Changing a minibinder against Arabidopsis homoarginine-6-hydroxylase

Our target is homoarginine-6-hydroxylase 2-ODD-C23.2 from Arabidopsis thaliana.

Target sequence: MVIYHRKVVFTYVRAKRFYHFLNIEMVTDFKSLLPVIDISPLLAKCDDFDMAEDAGVVEVVGKLDRACRDVGFFYVIGHGISDDLINKVKEMTHQFFELPYEEKLKIKITPTAGYRGYQRIGVNFTSGKQDMHEAIDCYREFKQGKHGDIGKVLEGPNQWPGNPQEYKDLMEKYIKLCTDLSRNILRGISLALGGSPYEFEGKMLRDPFWVMRIIGYPGVNQENVIGCGAHTDYGLLTLINQDDDKTALQVKNVDGDWIPAIPIPGSFICNIGDMLTILSNGVYQSTLHKVINNSPKYRVCVAFFYETNFEAEVEPLDIFKEKHPRKETSQVAKRVVYGQHLINKVLTTFANLVENS

Starting minibinder: SEELIKQAEWLLLEVFYLIFEARMLMEQGDLEEARRLLQEATELINKAQEIVDRALKLNPDSEEAKRLLERVKLLIDRLEQLLEEIKN

Predicted complex (target, then binder):
């Protein structure tokens, strides 16, 4: 047949582009792209006694090991969290940030609010440079007195927006799902390091603290505006839910190049943090990343940080010291208490926020 | 070659801990001590780079040594960023 109808040719070309986009992981010579990992085989078996022996789990574990040894960032698909929920989180966050400034200030961050709440554009700095974003800071809630004098400054409830009205209920559901997802990914990471599935669920890790930063990046008219300066994350694992329509997150790969983290609809971007580097005995390295704005559109990013227990003393786990032995001559304090670190950061950040207001 | 790789890996882990502690001190406002730790980390990373370069001379095809060289470059960039941040 000689006839190439424009509709037929157009549909074929679109299908090929879509297929190539979905197979990004299959092109290993794409050093400028992040791995895409379908974790559904892991989730299907994560509660089974013999999950470590399952062929699907073994395959996912291998992909996690390669991603964590290489770039430390990857997309997660097959995670079981609905597209509807992921999108509603962003939609309601857009609605809040669109409110007049005076409405957003009703939940402003204060010491009496436990250092939880709204921060206006321009009061945050990374590496001495102003970050062009606004945010809501949320932390895991805990009973008064649970974490002693150190934890007292963070006591009290999160300040959730009252507009949109369903925001709190939506976000609390989302946080529970992100907590469970992060725990299950960490079971895969534990297996990848050669441990049991539960090495990150030990006494000081099984009741994790969490942090959530709900971030709005205003649209910009010039190129290369810093939305968030280059940094590594402190915790174990970060889940990022960001707007799909513009690429602003950049990740530093092993070659030292900044590569874009192109949004994939329905996925999370997942990365490892400094505490995982320590706990893994340095096998996995936390990754430098930044947000650079080049778009006139407002962008939302909801970052969930899965951490250790508040009172955890962070040091390499014995199992990973045995599996990945190194000379032990480090003079760094072996007892980094996570909660103390968090409180110091919270107080310093707030002091800087007051000075720059 | 394998002995050099293990030595470099040990030095890079020590550099990571020095950087981690320096960041905590910077957030607490103890910039003098943080600078001292970053200077120590700089000395160790330069040593690690020399060791990795030696490993690559002995075995240019070593994937482990190539990965370590890239880790060295990333840590150097991080140290430079933190030293610049302290000046501001």

Every structure and binding effect here is computed, and none is measured.

1. We begin with three changes to the binder: phenylalanine 16 to lysine in helix 1, and arginine 71 to glutamate and leucine 74 to arginine in helix 3. The starting design has no reliable placement on the target, so the old contacts are unknown. This mutant is expected to be a far stronger binder and becomes the current lead. Lys16 lies against target Tyr198, despite the like charge of target Arg187 nearby, while Glu71 and Arg74 make no lasting contact. Replacing exposed hydrophobic side chains may help one docking arrangement prevail, but we cannot credit any single change.

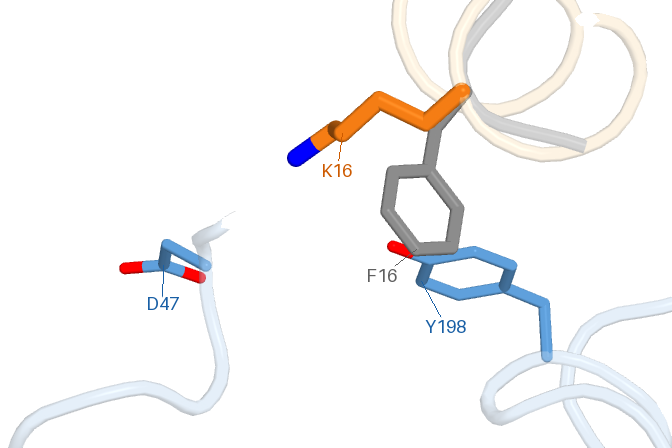
Phenylalanine 16 (gray) to lysine (orange), with target Asp47 and Tyr198 (blue) and the old binder overlaid on the new pose. Only one of the repeated predictions is pictured each time, with dashes for its possible hydrogen bonds; the text goes by what most predictions agree on, which may be fewer bonds.

2. Next come glutamate 21 to leucine in helix 1 and arginine 74 to lysine. Neither old residue touches the target consistently. The pair is predicted to be neutral, and the current lead stays. The new side chains do not engage the target either, which probably explains the indifference.

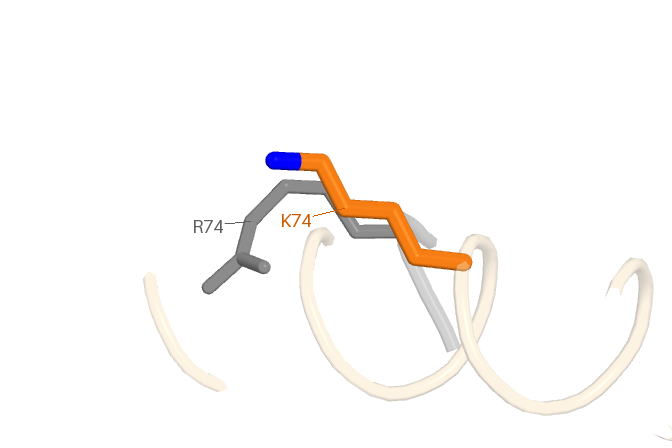
Arginine 74 to lysine, with no target residue near enough to draw.

3. Now take tyrosine 17 to asparagine and arginine 23 to proline, both in helix 1. Tyr17 rests on target Ser196 and Tyr198, and Arg23 forms a salt bridge with target Glu53. The result is a poorer predicted binder, which we leave behind. It can no longer be placed reliably. Proline tends to break helices and asparagine lacks tyrosine's broad ring, so either could be responsible.

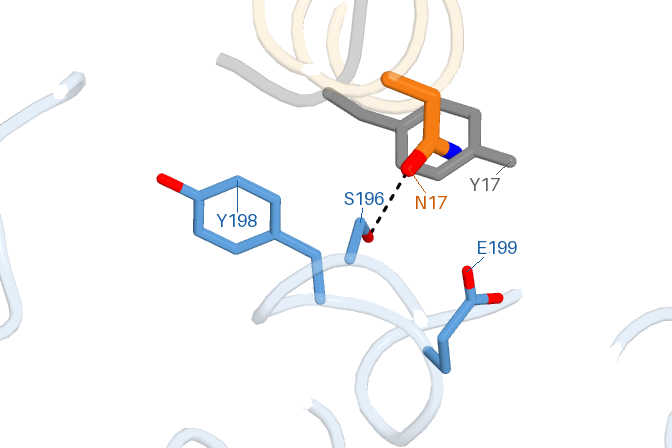
Tyrosine 17 to asparagine, with target Ser196, Tyr198 and Glu199.

4. What about arginine 23 to lysine with arginine 74 to lysine? Arg23 pairs with target Glu53, and Arg74 has no regular partner. This is computed to be slightly favorable and becomes the current lead. Lys23 bridges to target Asp50 as well as Glu53, Lys74 grazes target Phe49, and binder Glu27 no longer sits near the like charge of Glu53. Better charge matching could account for the small gain, though the changes are not separated.

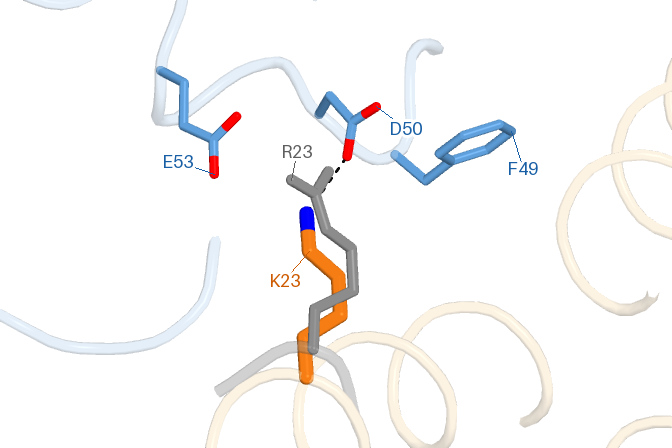
Arginine 23 to lysine, with target Phe49, Asp50 and Glu53.

5. Here we have lysine 23 to arginine, plus glutamine 81 to arginine in helix 3. Lys23 pairs with target Asp50 and Glu53, while Gln81 makes no lasting contact. The mutant is expected to be a weaker binder and is dropped. Arg23 keeps only the bridge to Glu53, and Arg81 finds no partner. Losing the attraction to Asp50 may matter, but so might an indirect effect of Arg81.

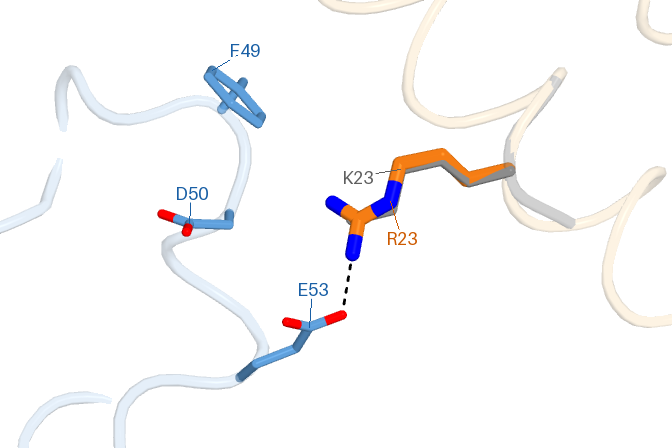
Lysine 23 to arginine, with target Phe49, Asp50 and Glu53.

6. Lysine 23 to arginine now comes with isoleucine 19 to leucine, one helical turn away. Lys23 bridges to target Asp50 and Glu53, and Ile19 has no consistent contact. Predicted binding is about the same, so we keep the current lead. This time Arg23 reaches both acids, so arginine can fill lysine's role. Leu19 meets target Phe49 as binder Leu75 loses it, perhaps an even trade.

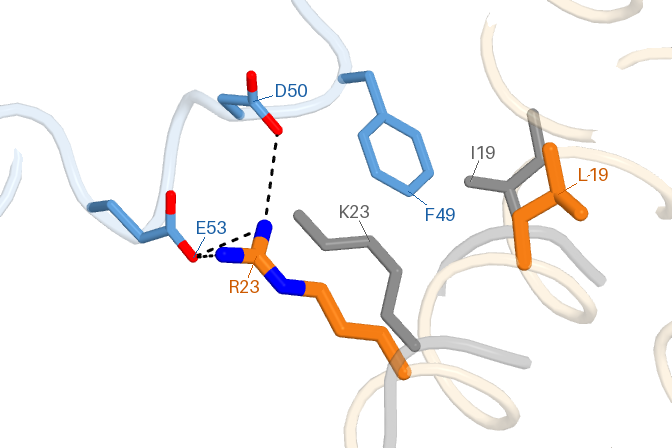
Lysine 23 to arginine and isoleucine 19 to leucine, with target Phe49, Asp50 and Glu53.

7. Consider phenylalanine 20 to tryptophan in helix 1, again with lysine 23 to arginine. Phe20 lies on target Ser196 and Pro197, and Lys23 pairs with target Asp50 and Glu53. The combination is predicted to be beneficial and becomes the current lead. Trp20 keeps the old ring's contacts and extends to target Ala52. Arg23 retains the salt bridges and, along with binder Ile19, settles against target Phe49, which binder Leu75 leaves. The larger ring plausibly spans the gap between a target loop and helix, although Arg23 may share the credit.

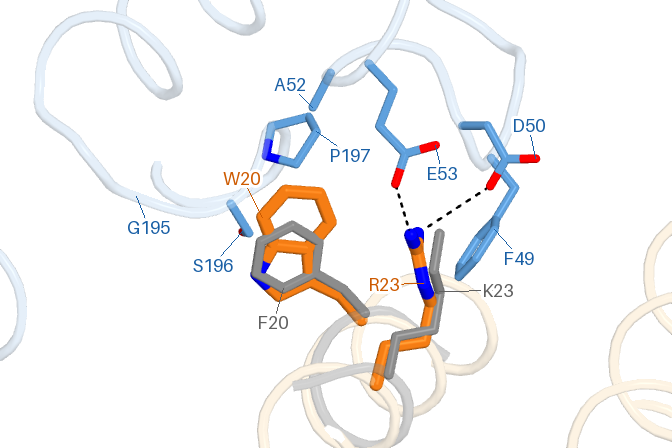
Phenylalanine 20 to tryptophan and lysine 23 to arginine, with target Phe49, Asp50, Ala52, Glu53, Ser196 and Pro197.

8. We turn to tryptophan 20 to phenylalanine and methionine 24 to tyrosine, both in helix 1. Trp20 covers target Ala52, Ser196 and Pro197, while Met24 has no regular partner. This is a far poorer predicted binder, and the current lead stands. With no dependable pose, we have no new contacts to explain it. A smaller ring at 20 and extra bulk at 24 could both disturb the fit.

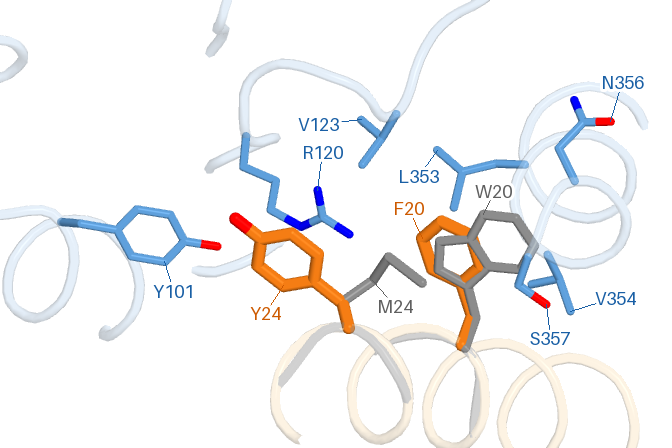
Tryptophan 20 to phenylalanine and methionine 24 to tyrosine, with the old binder overlaid on the new pose beside target Tyr101, Arg120, Val123 and Leu353.

9. Now pair tryptophan 20 to phenylalanine with lysine 6 to glutamate, early in helix 1. Trp20 touches target Ala52, Ser196 and Pro197, and Lys6 has no lasting contact in this design. The changes are computed to be strongly unfavorable and are discarded. Again the binder's placement is uncertain. Reversing a charge might compound the loss of the larger ring, but the contacts cannot tell us.

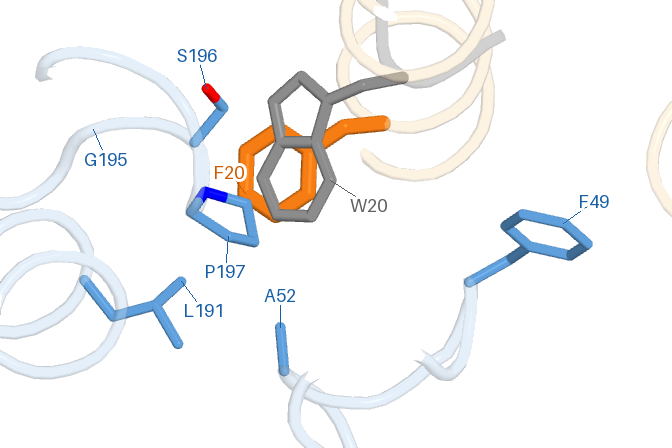
Tryptophan 20 to phenylalanine, with target Phe49, Ala52, Ser196 and Pro197.

10. Tryptophan 20 to phenylalanine is next joined by arginine 67 to tyrosine in helix 3. Trp20 spans target Ala52, Ser196 and Pro197, whereas Arg67 holds nothing steadily. This is predicted to be deleterious, so neither change is kept. Phe20 misses Ala52, and Tyr67 adds no contact. Binder Ile19 and Arg23 also come away from target Phe49. The lost packing seems to outweigh any relief from binder Lys16 moving away from target Arg187.

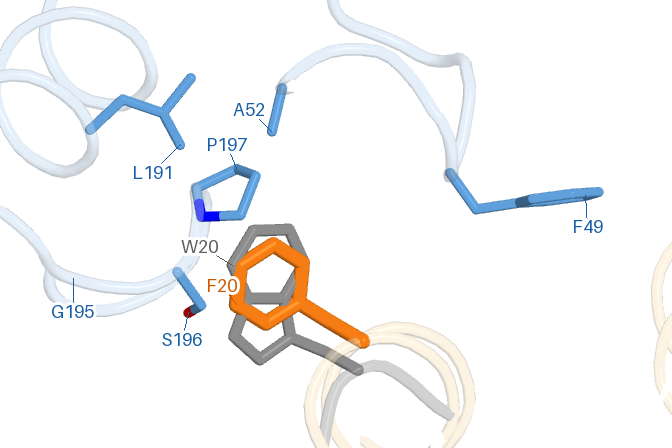
Tryptophan 20 to phenylalanine, beside target Phe49, Ala52, Leu191, Ser196 and Pro197.

11. Suppose we combine tryptophan 20 to phenylalanine with glutamate 21 to glutamine. Of the old residues, only Trp20 engages the target, at Ala52, Ser196 and Pro197. We get a poorer predicted binder and retain the current lead. Gln21 has no partner, Phe20 falls short of Ala52, and binder Ile19 and Arg23 again lose target Phe49. That repetition suggests tryptophan also helps seat its neighbors.

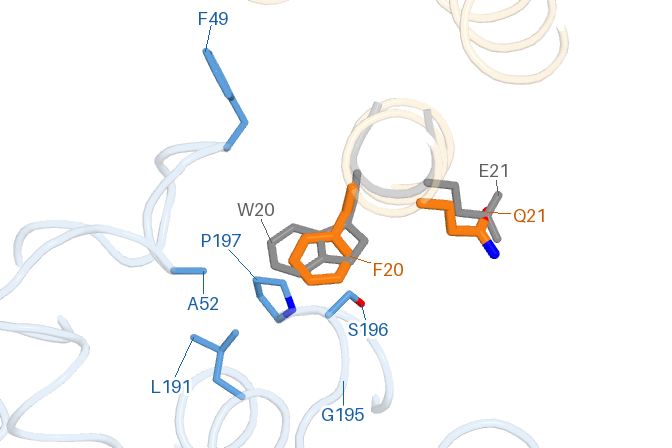
Tryptophan 20 to phenylalanine and glutamate 21 to glutamine, with target Phe49, Ala52, Ser196 and Pro197.

12. Here is a single change, leucine 75 to alanine in helix 3. In the current lead, Leu75 has no consistent target contact. The mutant is expected to be a far stronger binder, and we carry it forward. Ala75 and binder Lys16 now both lie against target Phe49, while binder Arg23 trades its packing on that residue for a hydrogen bond to its backbone. The smaller side chain probably makes room for the target's ring to settle between helices 1 and 3.

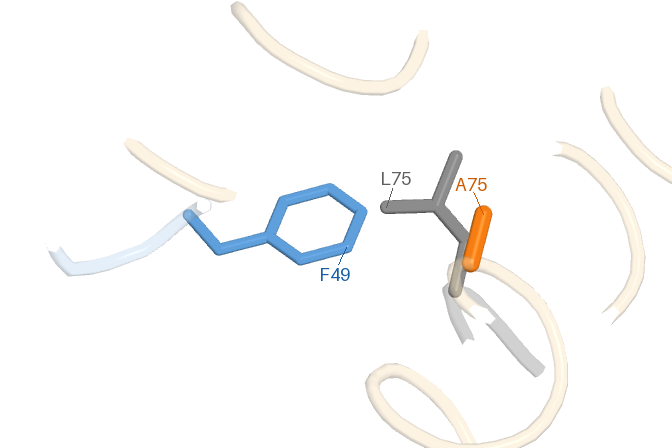
Leucine 75 to alanine, with target Phe49.

13. Next is lysine 6 to tyrosine. In the current lead, Lys6 forms a salt bridge with target Asp207 and sits near the like charge of target Arg140. The change is computed to be unfavorable and is not kept. Tyr6 hydrogen-bonds to target Arg206 and rests on it and Asp207. Binder Trp10 shifts from Asp207 to target Gly202 and Lys203, and binder Glu64 pairs with target Lys176. These additions apparently fail to repay the loss of the Asp207 salt bridge and of binder Arg23's hydrogen bond to target Phe49.

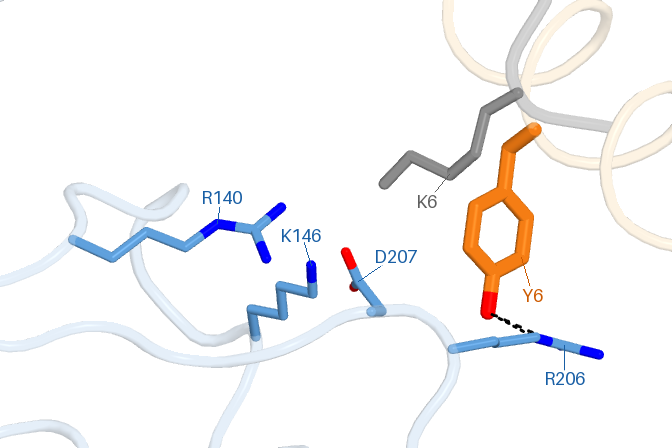
Lysine 6 to tyrosine, with target Arg140, Lys146, Arg206 and Asp207.

14. Take tyrosine 17 to phenylalanine, tryptophan 20 to phenylalanine and alanine 75 to leucine together. On the target, Tyr17 touches Ser196, Trp20 covers Ala52, Ser196 and Pro197, and Ala75 meets Phe49. The set is predicted to be strongly deleterious, and the current lead stays. Phe17 moves to target Tyr198, Glu199 and Gly202, Phe20 loses Ala52, and Leu75 only brushes Phe49. Binder Lys16 and Arg23 also lose their hold on Phe49. Undoing earlier gains is a likely cause, which leaves the effect of Phe17 unclear.

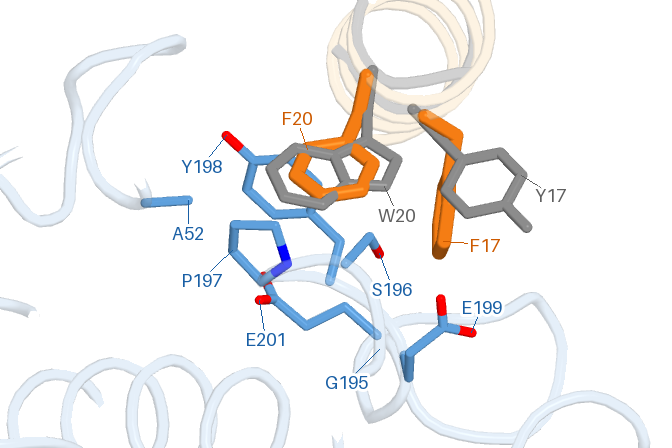
Tryptophan 20 to phenylalanine and tyrosine 17 to phenylalanine, with target Ala52, Ser196, Pro197, Tyr198 and Glu199.

15. Now lysine 6 to arginine accompanies tryptophan 20 to phenylalanine and alanine 75 to leucine. On the target, Lys6 pairs with Asp207 near Arg140, Trp20 spans Ala52, Ser196 and Pro197, and Ala75 touches Phe49. This mutant is expected to be a far weaker binder and is set aside. Arg6 loses the salt bridge and sits near the positive target residues Arg140 and Lys146, while Phe20 misses Ala52. Leu75 contacts Phe49, but binder Lys16 and Ile19 no longer do. Repulsion and a poorer fit may both contribute.

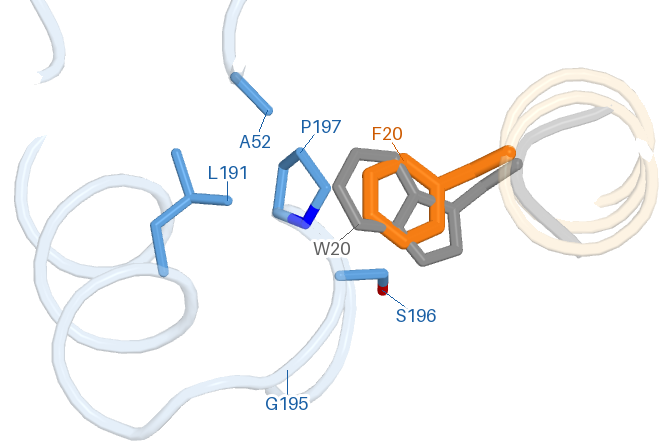
Tryptophan 20 to phenylalanine, with target Ala52, Leu191, Gly195, Ser196 and Pro197.

The best design overall is mutant 12, a far better predicted binder than the start, with a confidently modelled interface. It carries Lys16, Trp20, Glu71, Lys74 and Ala75, with position 23 back at its original arginine.

Final sequence: SEELIKQAEWLLLEVKYLIWEARMLMEQGDLEEARRLLQEATELINKAQEIVDRALKLNPDSEEAKRLLEEVKKAIDRLEQLLEEIKN

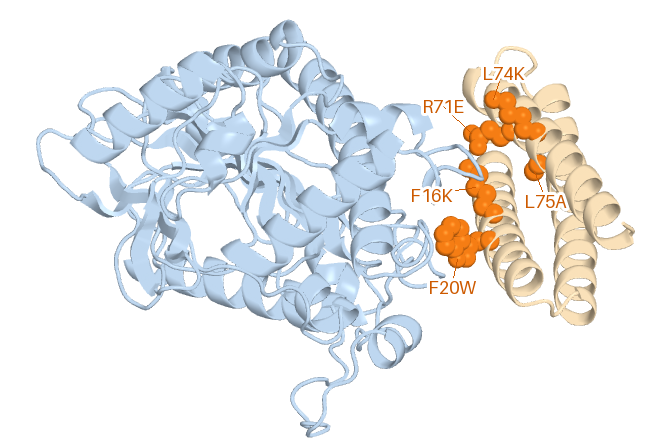
The final complex, with the target pale blue, the binder pale orange and side chains that differ from the start as orange spheres.

So what does this target want? The predictions favor a snug seat for target Phe49, made from a small alanine at binder position 75 and the hydrocarbon portions of Lys16 and Ile19. They favor tryptophan at 20, long enough to reach from target Ser196 and Pro197 to Ala52. At 23 they favor a positive side chain facing target Asp50 and Glu53, and either lysine or arginine can serve. Lysine suits position 6, opposite target Asp207. Binder Trp10, Leu13 and Tyr17 extend the packing along the target's loops, and binder Arg78 engages target Phe49 and Asp50, though none of these is tested alone.

The predictions argue against phenylalanine at 20, the bulk of leucine at 75 and tyrosine at 6, and less directly against proline within helix 1. They favor overall fit above added contacts, and that fit can come from making a side chain smaller.